How does a small protein grip a surface where backbone hydrogen-bonding groups lie among greasy side chains and charged loops? That is the problem posed by this site on a plastocyanin-like domain-containing protein from Nitrososphaerota.

The target sequence: MKKHIAHGLYGAYIVDPKEPREPAEEFVFILNGFDTDFDAENNFYAANTIPFYYQHHPVEINTNQNIRAYVVNILEFDAVNNFHLHGTLFHHYPAGTDTVPSGYNDMLTMSQGDRQILEFNYKYPGLYMFHAHNTEFSEKGWVSSFLVKENTDDYGTQVEYDDII

The starting minibinder, 77 residues long: QAELDQYIYVFPFRSLEDFDRKAEEVALRVAREVDALNDGEVEEYTIRQVLPGPENPQRTSTLDVRRVGNGFELRQR

Co-folded model of the target and the binder:
Amino acid sequence: MKKHIAHGLYGAYIVDPKEPREPAEEFVFILNGFDTDFDAENNFYAANTIPFYYQHHPVEINTNQNIRAYVVNILEFDAVNNFHLHGTLFHHYPAGTDTVPSGYNDMLTMSQGDRQILEFNYKYPGLYMFHAHNTEFSEKGWVSSFLVKENTDDYGTQVEYDDII
Amino acid sequence: QAELDQYIYVFPFRSLEDFDRKAEEVALRVAREVDALNDGEVEEYTIRQVLPGPENPQRTSTLDVRRVGNGFELRQR
């Protein structure tokens, strides 16, 4: 049986607006699946190629930091994919072609080829998941966390928190 | 329309050379979709190219696009 792991890699190409967007920490998440036994049924799912990577290596961000995520769905063999975010809501912008958000939500369903810009911010430190809402996809590798650290002002000043979940 | 101001494109690539060549195609598509250049005018586009790994290694291409009649062409600097 021939091995047909992901035929070709996909790259994202971002063209920024002439007027700068608000400052944000930016990430790109390319969502895909892998059919390792060539039966047109995915065996693994991933954000950015490696299943489970961000579950074991959480993406580090800060409280009160504006986050801009470019999410790209290239999943084959399944009709839809998802981006579900714990702990906050995001504004989302379809295809990255509008400057006005189309929604404010904690979950986005994406057809094949869809691209979205998500903007969000966390108020409290914690470990917050982001993953497919389809349980099979998250159990097979599309599962991640943000590790949100307390934003410290310069010069060592700390923002104190009570215990937070 | 002319106020659309950010684009996310996705292309398969087979080599780093192909990855870079696709940025040229992106610049031309943006110029056509915005359609804001008069004949002979040049616009500079900065294309952020993102590889699909967990570390998101990136390249940046800076490309000039000139309007020539009803079409567009690239200029390298």

All structures and outcomes here come from computation, with no affinities measured. Each mutant is made from and compared with the best design so far, called the reference.

## Positions 11 and 56

What happens with F to L at position 11 and N to Q at position 56? The pair is predicted to strengthen binding and becomes the reference. On the binder's first strand, L11 keeps the backbone hydrogen bond to target G11 and the contact with target Y13. The longer loop residue Q56 still holds target V28 and also reaches F27, though neither mutation can be credited alone.

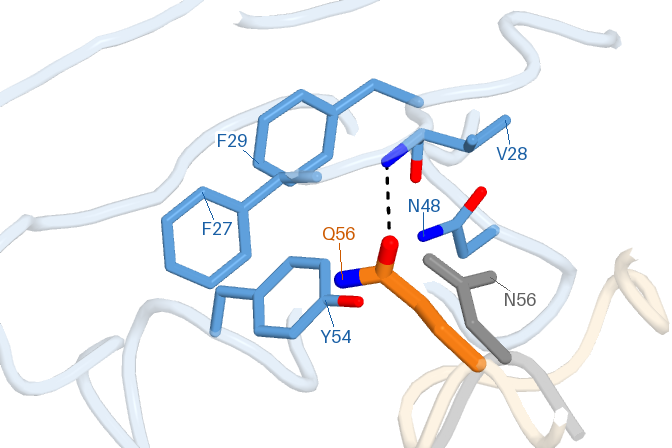
N to Q at position 56 near target F27 and V28, with the old side chain gray, the new one orange and target residues blue. Only one of the repeated predictions is pictured each time, with dashes for its possible hydrogen bonds; only those that persist from model to model count as bonds in the text.

## Position 10

What about V to A at position 10? This too is predicted to strengthen binding, and it is carried forward. Valine on the first strand rests against target Y10, V72 and I74, which alanine only grazes. Perhaps the smaller side chain lets the paired strands settle more comfortably.

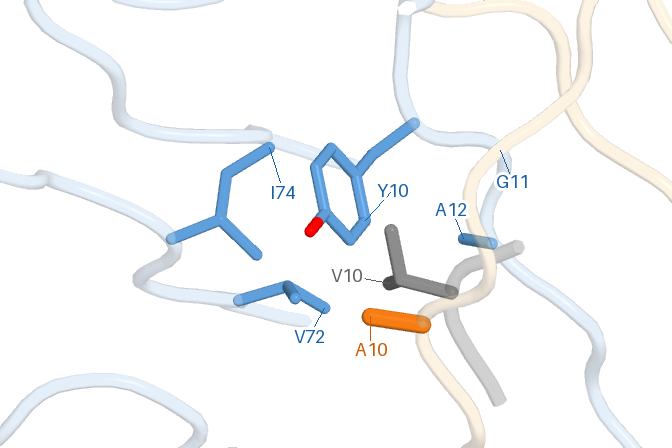
V to A at position 10, beside target Y10, V72 and I74.

## Positions 13 and 48

How do F to M at position 13 and R to E at position 48 fare? They are predicted to weaken binding greatly. Methionine loses side-chain contact with target L9 and G11. On the second strand, glutamate gives up arginine's salt bridges to target D16 and E26 and its hydrogen bond to Y70. It also puts negative charge beside D16, a likely source of repulsion.

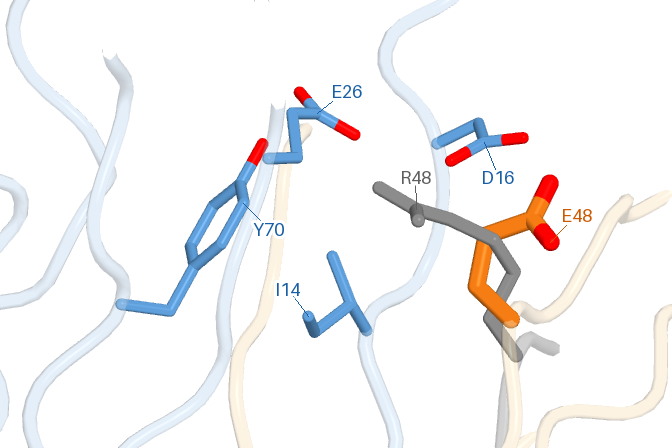
R to E at position 48, with target I14, D16, E26 and Y70.

## Positions 7 and 11

What follows from Y to L at position 7 with L to V at position 11? Predicted binding weakens. Both strand residues keep their backbone hydrogen bonds, but binder L7 lies against target G96 instead of V15, and binder A23 loses touch with target Y13. Poorer cover of this hydrophobic stretch may be the cost.

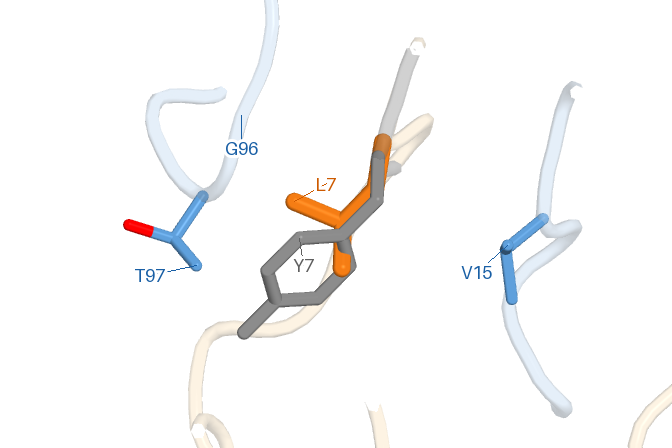
Y to L at position 7, near target V15, G96 and T97.

## Positions 9 and 22

And Y to F at position 9 with K to R at position 22? Predicted binding is about the same, so the reference stays. Binder position 9 bonds to target Y13 through its backbone, which needs no hydroxyl. In the helix, arginine leans on that same tyrosine much as lysine does.

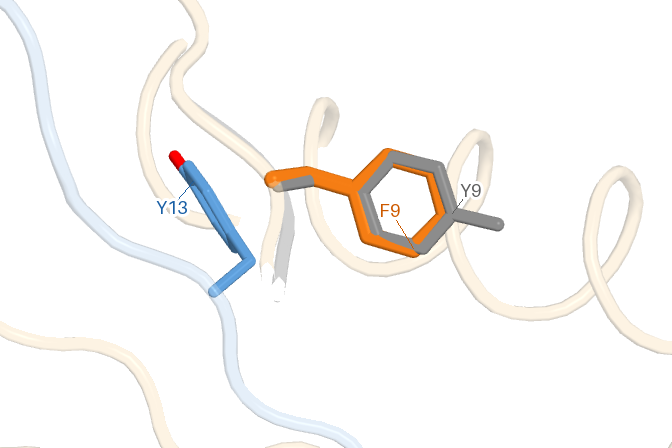
Y to F at position 9, beside target Y13.

## Position 7

What does Y to M at position 7 do? It is predicted to weaken binding. Methionine preserves both the backbone bond and the side-chain contact with target V15, yet binder F19 and K22 lose their hold on target Y13. The ring at position 7 may help set how the helix sits.

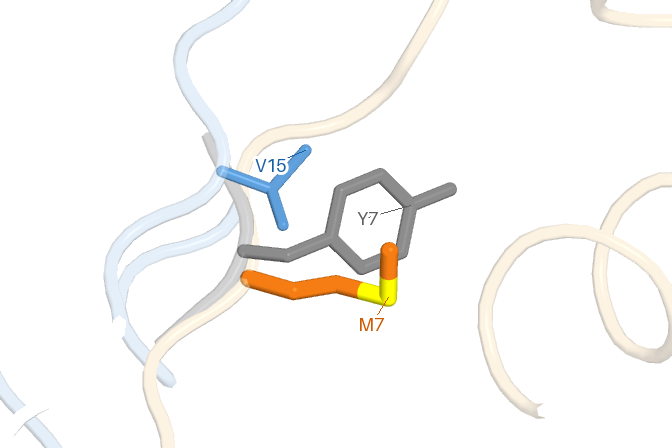
Y to M at position 7, beside target V15.

## Positions 8 and 13

Where do I to M at position 8 and F to Y at position 13 lead? They leave predicted binding essentially unchanged and are not kept. Methionine trades target I117 for V72 while staying against Y70 and R115. Tyrosine, another flat ring, covers target L9, Y10 and G11 as phenylalanine does.

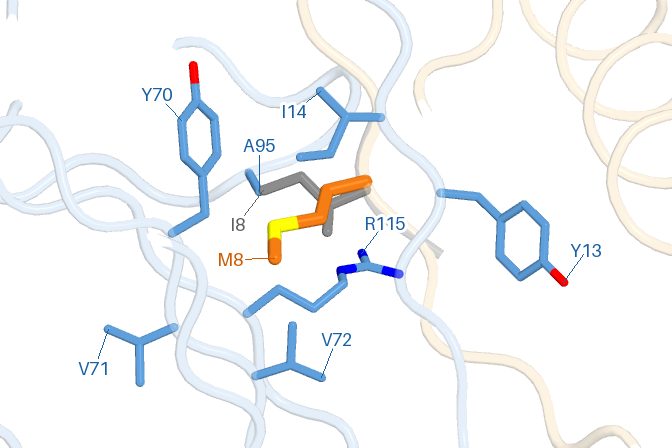
I to M at position 8, among target Y70, V72 and R115.

## Positions 10 and 47

What comes of A to Q at position 10 and I to Y at position 47? The mutant is predicted to weaken binding sharply. Glutamine presses on target V72 and I74, as valine did, again suggesting that bulk is unwelcome here. On the second strand, tyrosine meets target V15 where isoleucine met Y13, so either mutation could be responsible.

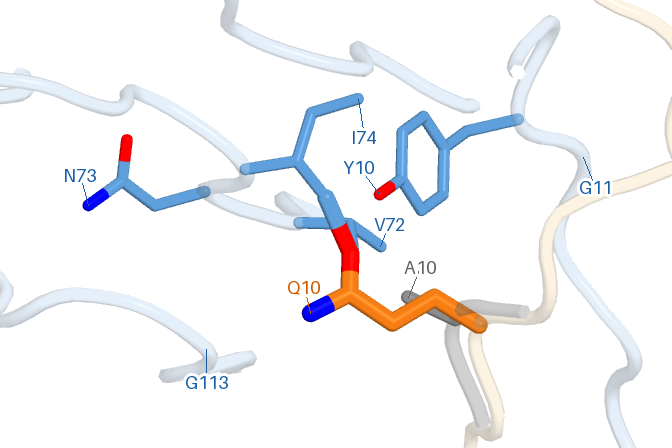
A to Q at position 10, near target Y10, V72 and I74.

## Position 8

How does I to L at position 8 compare? Predicted binding holds about steady, and the reference stands. Leucine retains target Y70 and R115, including the backbone-mediated hydrogen bond, and exchanges I117 for V72 and A95. This patch seems to accept several hydrophobic shapes.

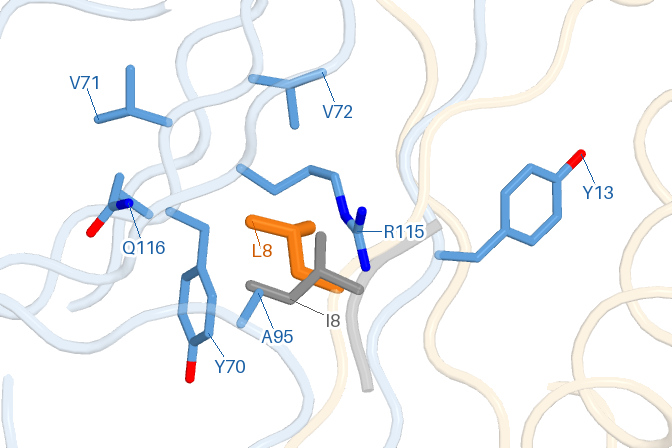
I to L at position 8, with target Y70, V72, A95 and R115.

## Positions 19 and 23

What if the helix takes F to Q at position 19 and A to F at position 23? Binding is predicted to weaken greatly. Glutamine has no lasting contact with the target, whereas binder F19 both touched and hydrogen-bonded to target Y13. The new ring at position 23 meets that tyrosine, as alanine did, but apparently cannot compensate.

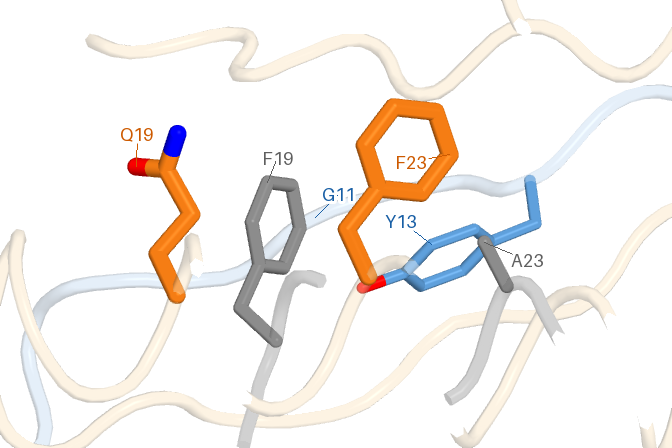
F to Q at position 19 and A to F at position 23, near target G11 and Y13.

## Positions 7 and 49

What is the effect of Y to L at position 7 with Q to I at position 49? Predicted binding falls steeply. The two residues still touch target V15 and Y13 respectively, so their own contacts do not explain it. Elsewhere, binder Q6 loses hydrogen bonds to target D16 and G96, and binder F19 its bond to Y13, hinting at a shifted fit.

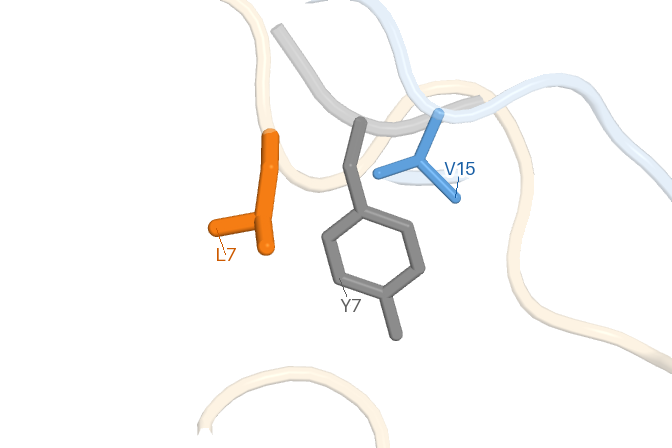
Y to L at position 7, beside target V15.

## Positions 11 and 47

How about L to F at position 11 and I to L at position 47? Together they are predicted to weaken binding by a wide margin. Phenylalanine keeps leucine's contacts, but binder position 47 moves from target Y13 to V15, as it did with tyrosine. Isoleucine's branching near the backbone may suit this spot, although no mutant isolates it.

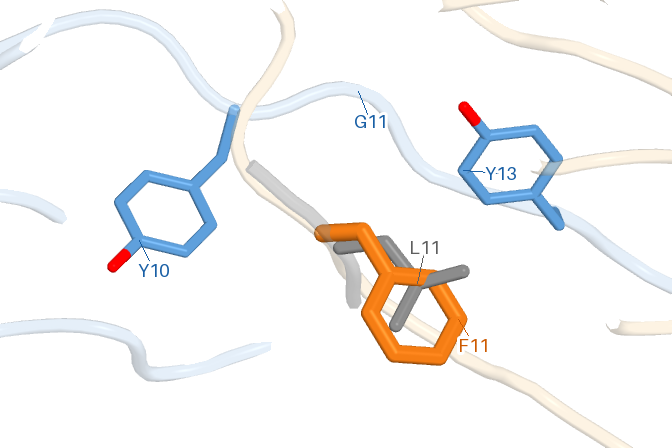
L to F at position 11, with target Y10, G11 and Y13.

## Positions 3 and 13

What do E to Q at position 3 and F to V at position 13 bring? Much weaker predicted binding. Binder position 3 hardly engages the target either way. Valine keeps the backbone bond to target L9 but loses the ring's cover of L9, Y10 and G11, which is the likelier cause.

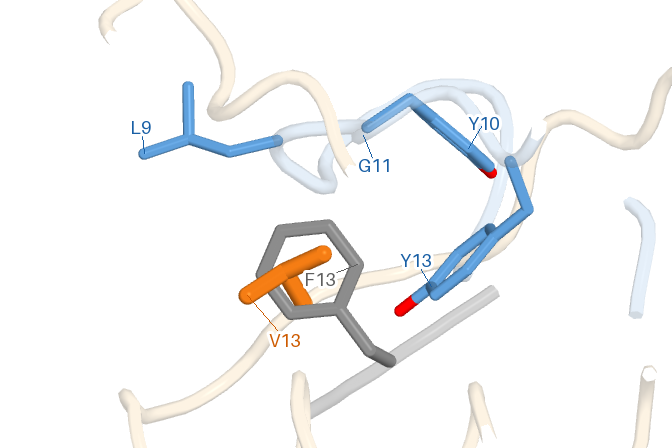
F to V at position 13, near target L9, Y10 and G11.

## Positions 6 and 13

How does the design respond to Q to D at position 6 and F to Y at position 13? Predicted binding stays roughly level, and neither is kept. Tyrosine again preserves the ring contacts. Aspartate gains a salt bridge to target R21 but drops glutamine's hydrogen bonds and sits near the like-charged target D16, effects that may cancel.

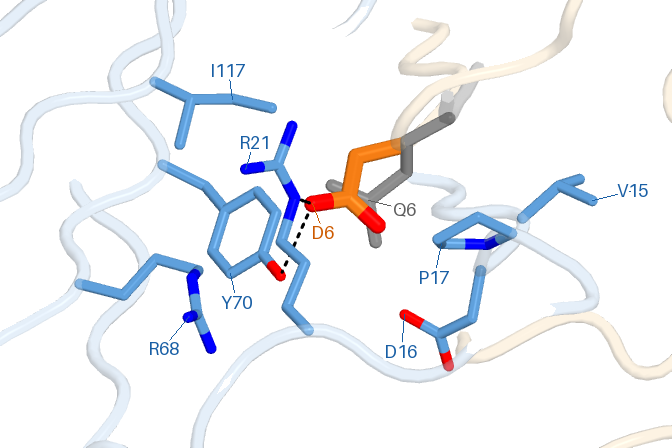
Q to D at position 6, among target D16, P17, R21 and Y70.

## Positions 19 and 43

What results from F to Y at position 19 and E to S at position 43? The pair is predicted to weaken binding. Tyrosine maintains phenylalanine's contacts with target Y13, while serine replaces a salt bridge to target K18 with a hydrogen bond. Either the lost charge or the added ring hydroxyl could be at fault.

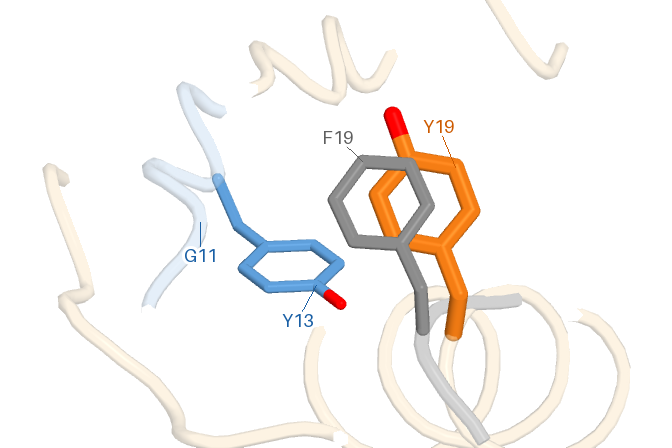
F to Y at position 19, beside target G11 and Y13.

## Positions 5 and 11

What happens with D to P at position 5 and L to F at position 11? This mutant is predicted to strengthen binding and becomes the reference. Proline, like aspartate, only brushes the target, and phenylalanine has the same partners as leucine. However, binder L4 now nestles against target V15 and K18 and bonds to the K18 backbone, while binder E43 loses its salt bridge there. Proline may stiffen the loop in a useful shape.

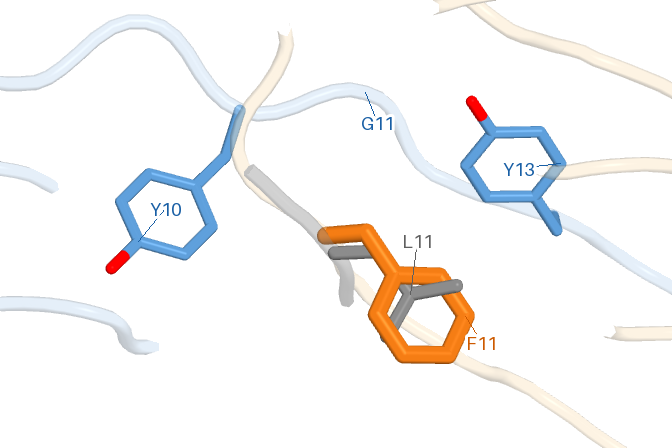
L to F at position 11, near target Y10, G11 and Y13.

## Positions 11 and 22

And F to V at position 11 with K to R at position 22? These are predicted to weaken binding severely. Valine still touches target Y13, but arginine only skims it, and binder P52 loses target Y10 and T49. Since arginine was tolerated in an earlier pair, valine is the stronger suspect, perhaps too short to fill the space.

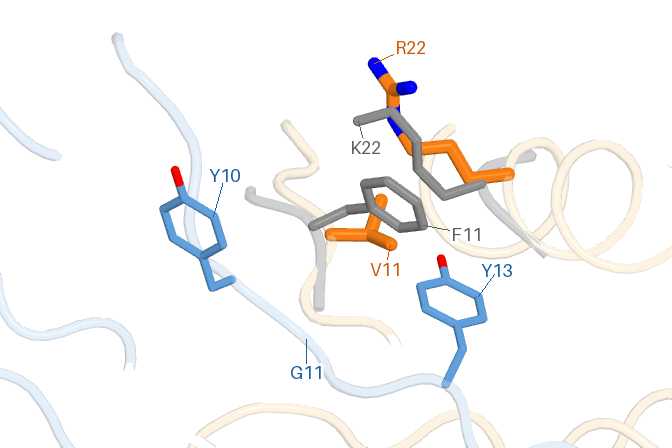
F to V at position 11 and K to R at position 22, with target Y10, G11 and Y13.

## What this target wants

The best design carries D to P at position 5, V to A at position 10 and N to Q at position 56, with position 11 back at phenylalanine. It is predicted to bind far more strongly than the start, and its interface is modelled with confidence.

Its sequence: QAELPQYIYAFPFRSLEDFDRKAEEVALRVAREVDALNDGEVEEYTIRQVLPGPEQPQRTSTLDVRRVGNGFELRQR

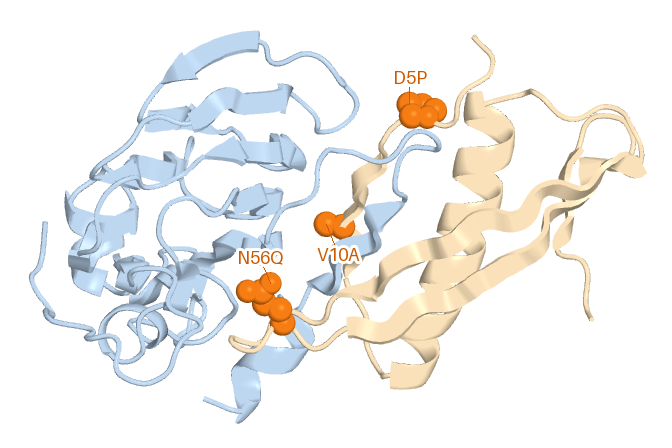
The whole final complex, with the target pale blue, the binder pale orange and side chains that differ from the start as orange spheres.

The predictions favor a binder whose backbone pairs with the target from L9 to V15, using binder positions 7, 9, 11 and 13 on one side and 48 and 50 on the other. Target Y13 is the hub, surrounded by binder F11, F19, K22, A23, V26, I47 and Q49. In the binder's loops, L4 beside P5 reaches target K18, and Q56 reaches target F27.

On the binder, the favored side chains are tyrosine at 7, a small residue at 10, phenylalanine or leucine at 11, an aromatic ring at 13, phenylalanine at 19, isoleucine at 47 and arginine at 48, facing target D16 and E26. Position 8 accepts isoleucine, leucine or methionine. The predictions argue against bulk at 10 and losing the ring at 7. With less certainty, because these mutations came only in pairs, they also disfavor valine at 11, losing the ring at 13 or 19, reshaping 47 and placing an acid at 48.